Notebook: a three-helix minibinder against a winged helix-turn-helix transcriptional regulator

The target was a winged helix-turn-helix transcriptional regulator from the Terrabacteria group, a member of a fold family best known for binding DNA. The binder was a minibinder of 83 residues. Structures and binding outcomes alike in these pages were computed; none was measured in a laboratory.

Target sequence: MDPDRASDGWSVLADATRRAIVARLAEGPQAVGQLAAELPVSRSAVSQHLKILKDAGLVSEHAVGTRRIYRLNPTAVAALRDQLDTFWQRAMALYAS
Starting binder sequence: PSIIELIRELTDKALELLEDDPEMDDLKREIRETSEELIERIRRVDRAEAAEDEEAARAARRSVREFLRRLRRLIERALRQLQ

Backbone model:
Amino acid sequence: MDPDRASDGWSVLADATRRAIVARLAEGPQAVGQLAAELPVSRSAVSQHLKILKDAGLVSEHAVGTRRIYRLNPTAVAALRDQLDTFWQRAMALYAS
Amino acid sequence: PSIIELIRELTDKALELLEDDPEMDDLKREIRETSEELIERIRRVDRAEAAEDEEAARAARRSVREFLRRLRRLIERALRQLQ
Repeated sequence: MDPDRASDGWSVLADATRRAIVARLAEGPQAVGQLAAELPVSRSAVSQHLKILKDAGLVSEHAVGTRRIYRLNPTAVAALRDQLDTFWQRAMALYAS
Repeated sequence: PSIIELIRELTDKALELLEDDPEMDDLKREIRETSEELIERIRRVDRAEAAEDEEAARAARRSVREFLRRLRRLIERALRQLQ
């Protein structure tokens, strides 16, 4: 697998449902049932998308009693921003007068 | 990969992020247009350097930096879809 997992985060977000899940988690942690109530997909489909997001490092889960609560992983988002900032810095340097 | 290839890859990924949101049609257009202009300005640098025209090369590099800053701002707006 590509050692640049931040680029893989971009690919995972090509799916519209996964983008919607991420947007809701940016507002705060949520359980699968809460997400499924707000999205036009089944609870099973939401769980599948959350697994993909978790495996890509974009979300994390925590058990609260018998429920699993998901939250956006700020470290992964920050890493994506850092890689882009490195790209911009390098590109600007190539064309410095 | 070349800087042009990297710019194209970044542009393609940003447009894919925005693809399902018609409210972002203006932003998608701006990203495409700015990316194409940036690539053209990079080619202008290459031509000026090949011609050994340092004044033209300096002007072209300033233009590349301007369009890099514009593209960066547009990409950052696209990324705010994750907030």

The site was mostly helical. One part of it held the target's Trp10, Leu13 and Ala14, followed by a stretch from Arg19 to Glu27 that carried both arginines and a glutamate, with Glu38 nearby. The other part was the target's last long helix, where Leu84, Phe87, Trp88, Ala91, Met92 and Tyr95 offered a largely nonpolar, aromatic surface, with Asp85 as a negative charge beside it. The chain ended in a short tail, Ala96 and Ser97.

The binder addressed this site mainly with its helices 1 and 3. In helix 1, Ile3, Leu6 and Leu10 lay against the target's Phe87 and its neighbors, while Lys13, Leu17 and Asp20 faced Trp10, Ala16 and Arg19. In helix 3, Val64, Leu68, Leu71, Ile75 and Leu79 ran along the target's last helix, flanked by arginines. Helix 2 contributed Ile42 and Val45, both against the target's Tyr95. This starting binder was the first working design.

Trial 1. Quick pass on I75Q: predicted to hurt binding. The working design stayed as it was. Binder residue 75 sits in helix 3, where Ile75 had rested against the target's Trp88. The model did not place Gln75 with confidence, so no replacement contact could be read. A plausible reason is that a polar amide suits the face of a tryptophan less well than a greasy aliphatic side chain does.

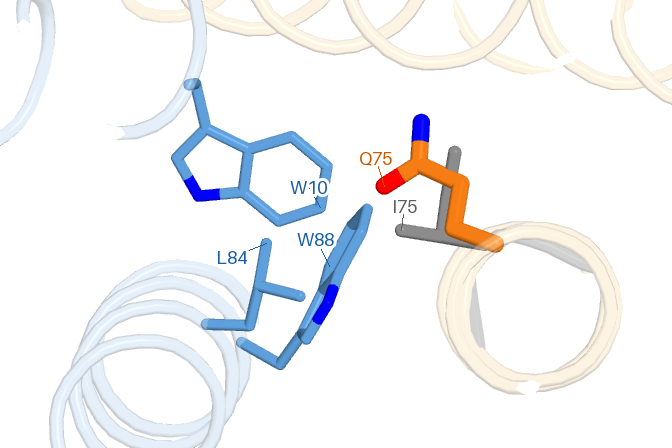
Close-up of I75Q with the old side chain in gray, the new one in orange and the target's Trp10, Leu84 and Trp88 in blue. These views use one predicted model apiece and draw its polar contacts as dashes; the text follows the consensus of the predictions, so the two can differ.

Trial 2. Introduce L6I and what you get is no real shift in predicted binding. The edit was not carried forward. Residue 6 is in the binder's helix 1, and both Leu6 and Ile6 packed against the target's Phe87. Elsewhere, the binder's Leu17 lost its backbone hydrogen bond to the target's Arg19, while Leu10 and Leu82 picked up contacts with Leu84 and Val77. The two side chains are equally nonpolar and the same size, which probably explains the even result.

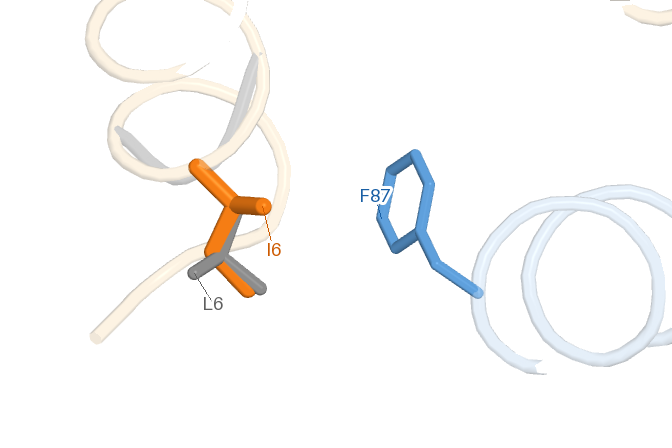
Close-up of L6I, with the old binder laid onto the new pose and the target's Phe87 drawn.

Trial 3. When R72V was modeled, the complex with the target was predicted to be destabilized. The working design kept its arginine. In helix 3, Arg72 had formed a salt bridge with the target's Asp85 and lain against Trp88. Val72 still touched Trp88 and added Leu84, but it had no charge to offer Asp85. The binder's Leu6 also lost its contact with Phe87. The likeliest cost was the missing positive charge beside an acidic residue, which the extra nonpolar contact did not appear to repay.

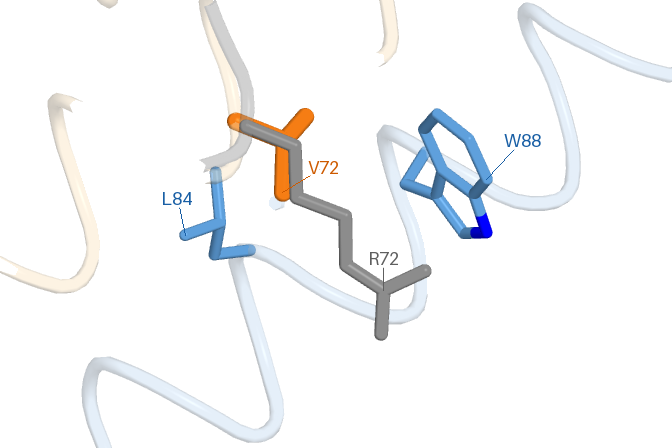
Close-up of R72V, with the old binder laid onto the new pose and the target's Leu84 and Trp88 drawn.

Trial 4. The binder bearing L68V was predicted to engage the target about as tightly as the working design did. It was set aside. Residue 68 is in helix 3, over the target's Trp88, Ala91 and Met92, and the shorter Val68 kept all three contacts. Around Arg19 the partners changed: the binder's Leu17 let go, and its Glu16 formed a salt bridge there instead. Valine is smaller than leucine but just as nonpolar, so this spot seemed to tolerate the trim.

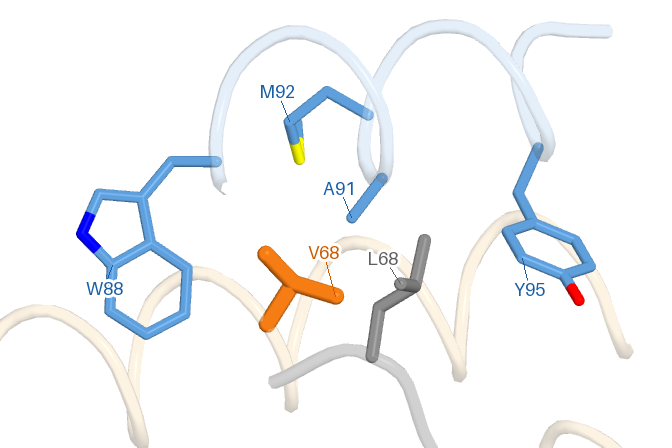
Close-up of L68V with the target's Trp88, Ala91, Met92 and Tyr95 drawn.

Trial 5. Following E52G and L79M, made together, predicted binding to the target was essentially unaltered. Neither edit was kept. Glu52 lies in a binder loop with no steady target contact, and Gly52 had none either. In helix 3, Leu79 had packed against the target's Trp10 and Leu84, and Met79 did the same. Methionine is a nonpolar side chain of similar bulk, which fits the flat outcome, although the pair cannot show what each edit did alone.

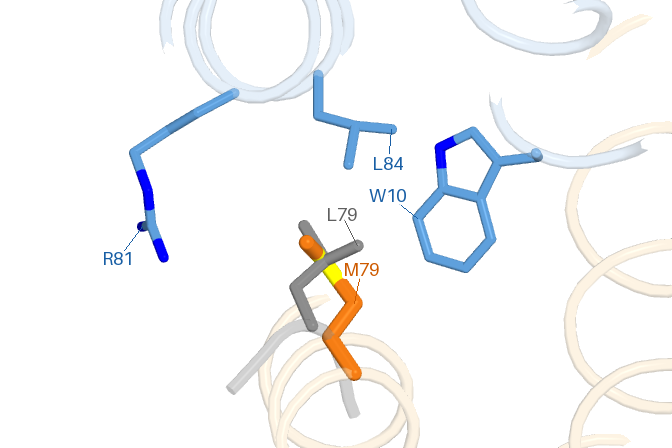
Close-up of L79M with the target's Trp10, Arg81 and Leu84 drawn.

Trial 6. The variant with R61K and E76A together was predicted to bring no gain and no loss. The working design was unchanged. Both positions are in helix 3. Lys61 kept the contact that Arg61 had made with the target's Tyr95. Glu76 had sat near Asp85, negative beside negative, and Ala76 removed that clash of charge without making a steady contact of its own. Relief of the repulsion might have been expected to help, but the paired result showed no such benefit.

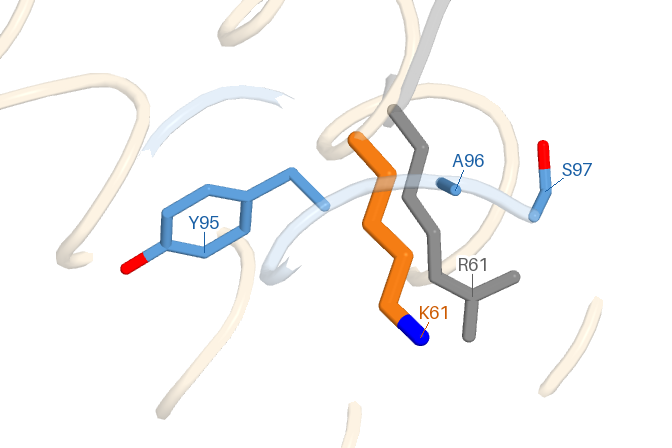
Close-up of R61K with the target's Tyr95, Ala96 and Ser97 drawn.

Trial 7. Quick pass on R65I: predicted to be close to binding-neutral. The arginine stayed in the working design. From helix 3, Arg65 had packed against the target's Met92, Tyr95 and Ala96, and its side chain had hydrogen-bonded to the backbone of Tyr95. Ile65 kept Met92 and Tyr95 but gave up the hydrogen bond. Meanwhile the binder's Arg61 gained one to the backbone of Leu94. Isoleucine's nonpolar fit with Met92 and Tyr95 may have offset what the arginine had supplied.

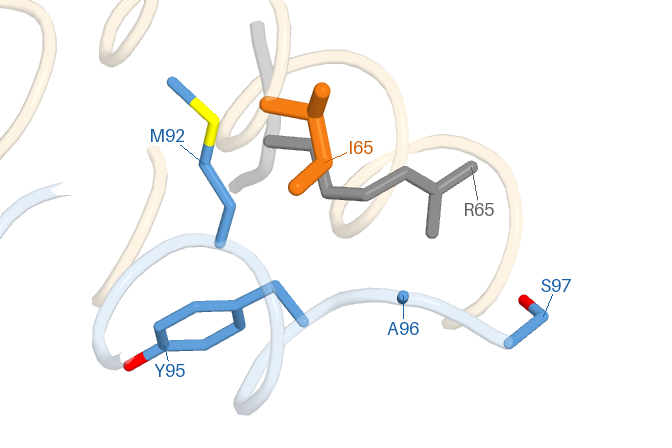
Close-up of R65I with the target's Met92, Tyr95, Ala96 and Ser97 drawn.

Trial 8. Introduce K13T and D20R together and what you get is an improvement in predicted binding. Both edits were carried into the working design. In helix 1, Lys13 had touched only the target's Trp10; Thr13 reached Trp10, Leu13 and Arg19. In the loop after that helix, Asp20 had paired with the target's Arg19. Arg20 instead formed salt bridges with Glu27 and Glu38, though it also sat near Arg24, a like charge. The new pairing with two acidic residues may have contributed, but the edits came together and the credit cannot be divided between them.

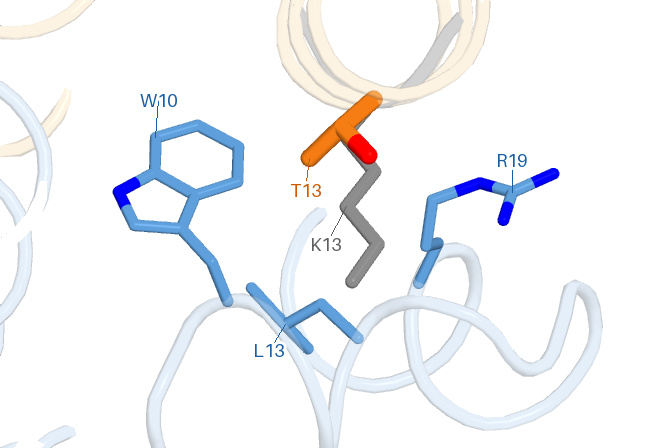
Close-up of K13T, with the old binder laid onto the new pose and the target's Trp10, Leu13 and Arg19 drawn.

Trial 9. When T13F was modeled, the complex with the target was predicted to be stabilized by a large margin. Phe13 replaced Thr13 in the working design. The residue is in the middle of helix 1, and the phenylalanine kept the contacts with the target's Trp10, Leu13 and Arg19 while adding Val22. Nearby, the binder's Asp12 formed a salt bridge with Arg19, and its Glu19 formed one with Arg24. This was a single edit, so the gain belongs to it. The probable reason is that a large aromatic side chain covers this mostly nonpolar patch better than a small threonine.

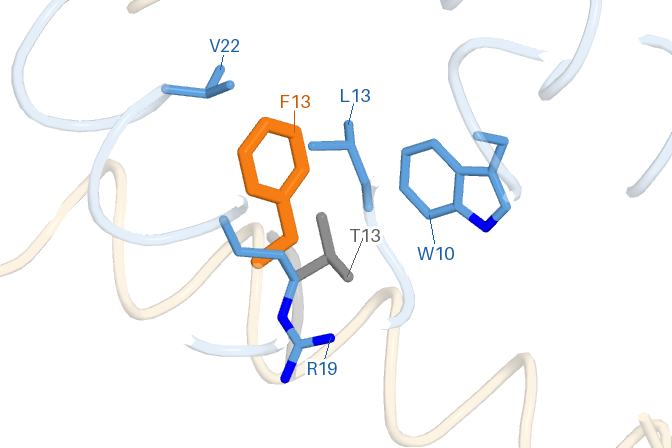
Close-up of T13F with the target's Trp10, Leu13, Arg19 and Val22 drawn.

Trial 10. The binder bearing L10I was predicted to engage the target about as tightly as the working design did. The edit was not adopted. Leu10, one turn before Phe13 in helix 1, had packed against the target's Trp10, Leu84 and Trp88. Ile10 kept Trp10 and Leu84 but exchanged Trp88 for Phe87. One aromatic neighbor replaced another, and the side chain stayed nonpolar and equal in size, so little change was a reasonable result.

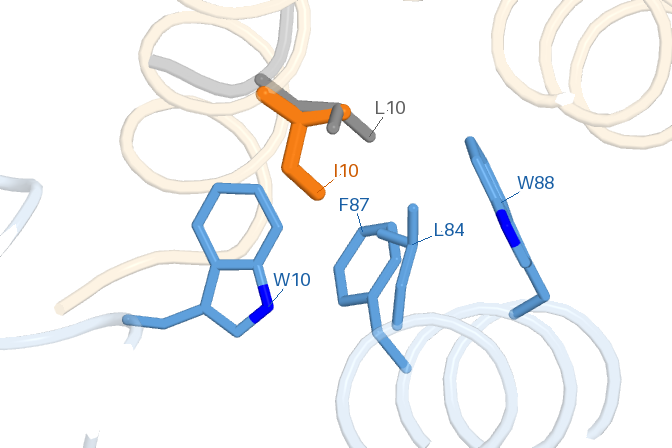
Close-up of L10I with the target's Trp10, Leu84, Phe87 and Trp88 drawn.

Trial 11. Following E9A and Q83N, made together, predicted binding to the target was reduced. The working design kept Glu9 and Gln83. In helix 1, Glu9 had rested against the target's Ala14, whereas the short Ala9 made only a glancing contact with Arg19. At the binder's C-terminal end, Asn83 gained a side-chain hydrogen bond to Arg81, where Gln83 had been only marginally in contact. Lost reach at residue 9 may have been part of the cost, but the pair does not show which edit was responsible.

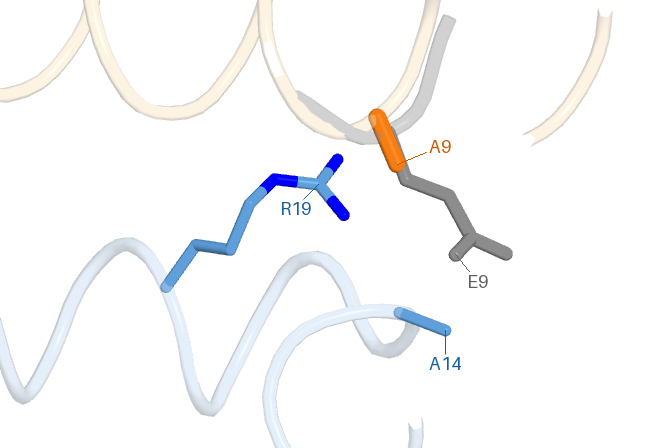
Close-up of E9A with the target's Ala14 and Arg19 drawn.

Trial 12. The E9T variant was a keeper, predicted to bind the target better. Thr9 entered the working design. Where Glu9 had packed against the target's Ala14, Thr9 made light contacts spread over Trp10, Leu13, Ala14 and Arg19. The binder's Asp12 also came to pack against Arg19. A small side chain with some nonpolar character may suit this mixed surface better than a charged one, though contacts this light leave the explanation tentative.

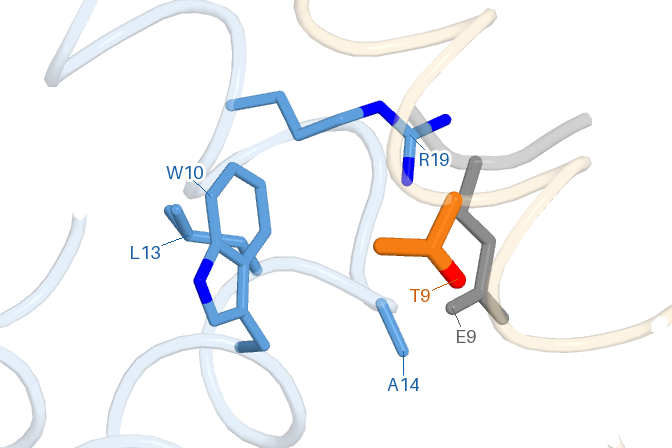
Close-up of E9T with the target's Trp10, Leu13, Ala14 and Arg19 drawn.

Trial 13. Quick pass on L79M, now alone and in the updated background: predicted to be roughly binding-neutral. Leu79 was retained. In this background Leu79 had met the target through a backbone hydrogen bond to Arg81. Met79 kept that bond and added packing against Trp10 and Leu84, while the binder's Arg72 lost its salt bridge with Asp85. Leucine and methionine are both nonpolar and similar in bulk, which again fits the lack of a clear difference.

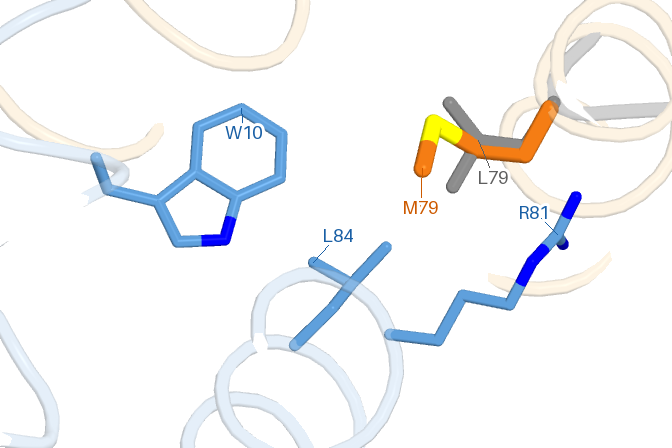
Close-up of L79M in the updated background with the target's Trp10, Arg81 and Leu84 drawn.

Trial 14. Introduce R61K by itself and what you get is no clear shift in predicted binding. The working design kept Arg61. This helix 3 residue had packed against the target's Tyr95 and Ser97, with a side-chain hydrogen bond to the backbone of Ser97. Lys61 held both packing contacts but not the hydrogen bond. Both side chains are long and positively charged, and that shared character was apparently enough here.

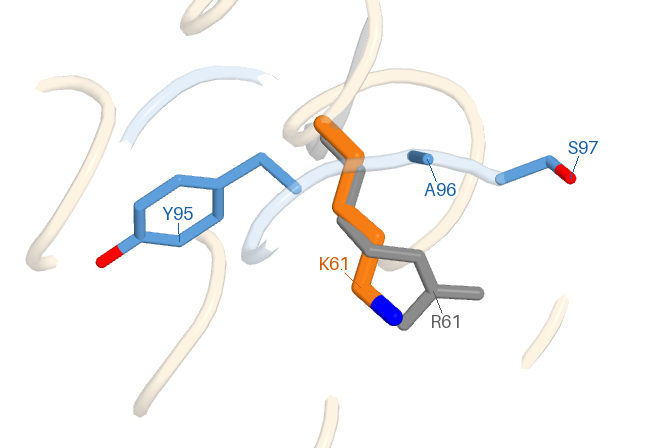
Close-up of R61K as a single edit with the target's Tyr95, Ala96 and Ser97 drawn.

Trial 15. When R72K was modeled, the complex with the target was predicted to be largely unaffected. The edit was not carried forward. Arg72 had bridged to the target's Asp85 and packed against Trp88; Lys72 kept the Trp88 contact, but no salt bridge appeared in the model. Lysine still places a positive charge in this region, which may be why it fared better here than the uncharged valine had in the earlier background.

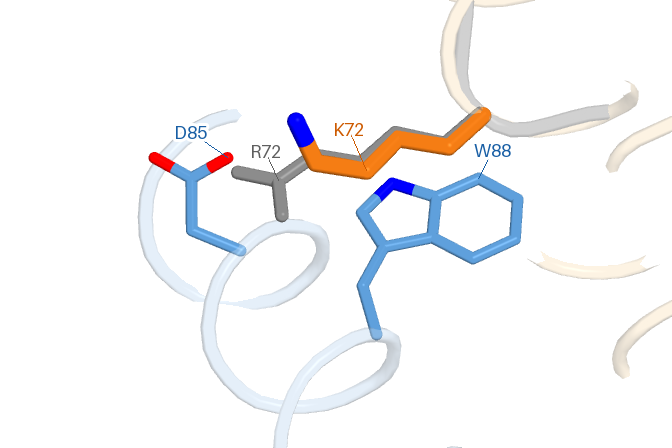
Close-up of R72K with the target's Asp85 and Trp88 drawn.

Trial 16. The binder bearing Q81R was predicted to engage the target about as tightly as the working design did. Gln81 stayed. Near the end of helix 3, both Gln81 and Arg81 came only marginally close to the target's Ala26. The binder's Arg61 lost its hydrogen bond to the backbone of Ser97. A position with so little contact has little obvious means of changing the interface, even when a charge is added.

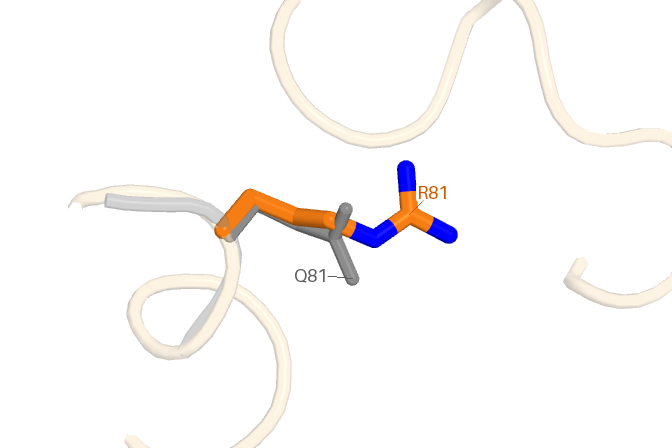
Close-up of Q81R, where no target residue is close enough to be drawn.

Trial 17. Following L68T, predicted binding to the target was about unaltered. Leu68 remained in the working design. The leucine had covered the target's Trp88, Ala91 and Met92; Thr68 kept Trp88 and Met92 but lost Ala91. Threonine is smaller and more polar, yet it retains a methyl group, which may have preserved enough of the nonpolar contact. Like the earlier valine, it suggested that this position is forgiving.

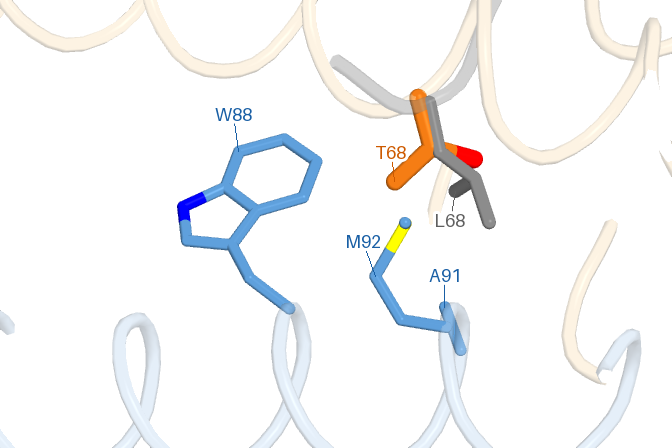
Close-up of L68T with the target's Trp88, Ala91 and Met92 drawn.

Trial 18. The I42Y variant was a drop, predicted to bind the target worse. The working design kept Ile42. Residue 42 is in helix 2, and both Ile42 and Tyr42 packed against the target's Tyr95. The surroundings changed more: the binder's Ile3 lost Ala91, Arg61 lost Ser97 and Arg65 lost Met92, while Leu6 gained Trp10. The bulkier tyrosine may have disturbed neighboring contacts that the compact isoleucine had allowed.

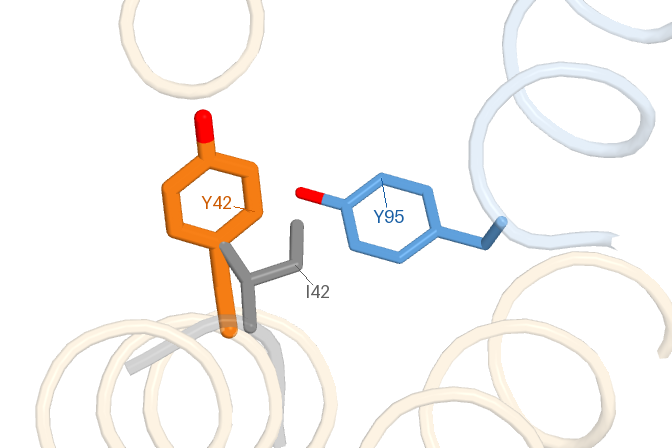
Close-up of I42Y with the target's Tyr95 drawn.

Trial 19. Quick pass on I75V: predicted to be about binding-neutral. Ile75 was retained. Val75 kept the packing against the target's Trp88, although the binder's Arg61 lost its contacts with Ser97. Valine is slightly smaller than isoleucine but equally nonpolar, in contrast to the glutamine tried at this position at the outset. The comparison suggests that nonpolar character matters more here than exact size.

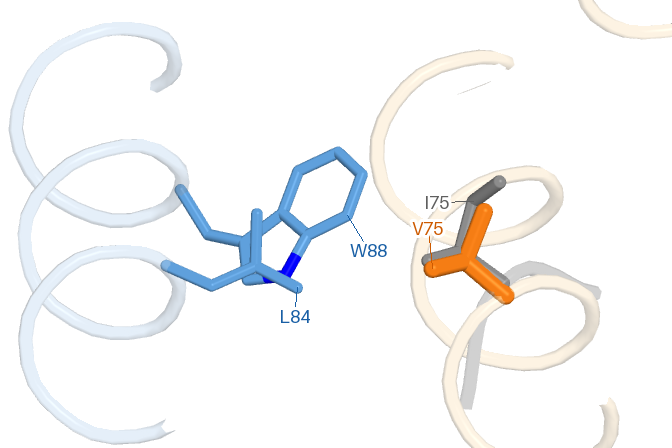
Close-up of I75V with the target's Leu84 and Trp88 drawn.

The overall best was therefore the working design left by trial 12. It carried E9T, K13F and D20R relative to the start, and was predicted to bind far better than the starting binder.

Final binder sequence: PSIIELIRTLTDFALELLERDPEMDDLKREIRETSEELIERIRRVDRAEAAEDEEAARAARRSVREFLRRLRRLIERALRQLQ

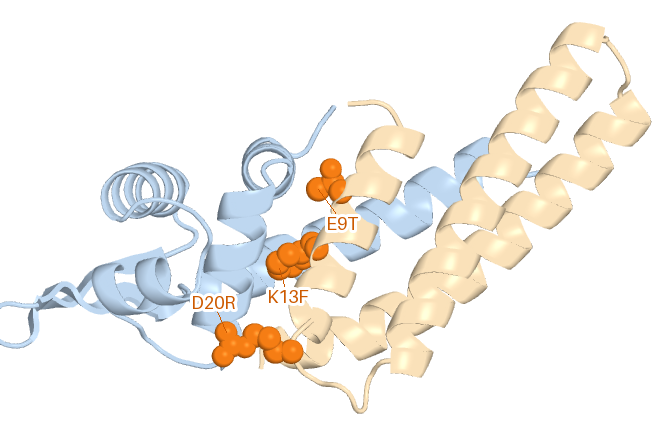
The whole final complex, with the target in pale blue, the binder in pale orange and the side chains that differ from the start as orange spheres.

What this target wants from a binder

The predictions favored a large aromatic side chain at binder position 13, where phenylalanine met the target's Trp10, Leu13, Arg19 and Val22. This was the clearest lesson, since replacing threonine with phenylalanine was tested alone. Beside it, position 9 favored threonine over glutamate. Alanine there looked unpromising, but it was tried only alongside Q83N.

Along the target's last helix, the predictions favored a nonpolar surface. Position 75 should stay aliphatic against Trp88: valine was tolerated, glutamine was not. Positions 6 and 10 accepted leucine or isoleucine, and position 79 accepted leucine or methionine. Position 68 was looser, tolerating valine and even threonine. At position 42, compact isoleucine was favored over bulky tyrosine, even though the contact with Tyr95 survived. Ile3, Val45, Val64 and Leu71 also lined this interface, but they were never varied, so their individual importance remains open.

Charge should follow the target's own pattern. Near Asp85, position 72 favored a positive side chain: lysine could stand in for arginine, but valine could not. At position 20, arginine faced Glu27 and Glu38 in a favorable combination, though its separate contribution is unknown. Position 61 accepted either arginine or lysine near the chain's end, while position 65 tolerated isoleucine in the starting background. The final model also set Asp12 and Glu16 against the target's Arg19 and Arg24, a sensible pairing that was not tested directly.

The main things to avoid, on these predictions, are a polar amide against Trp88, the loss of positive charge near Asp85, and added bulk at position 42. Contact changes alone were an imperfect guide: several hydrogen bonds and salt bridges vanished from the models with little predicted effect.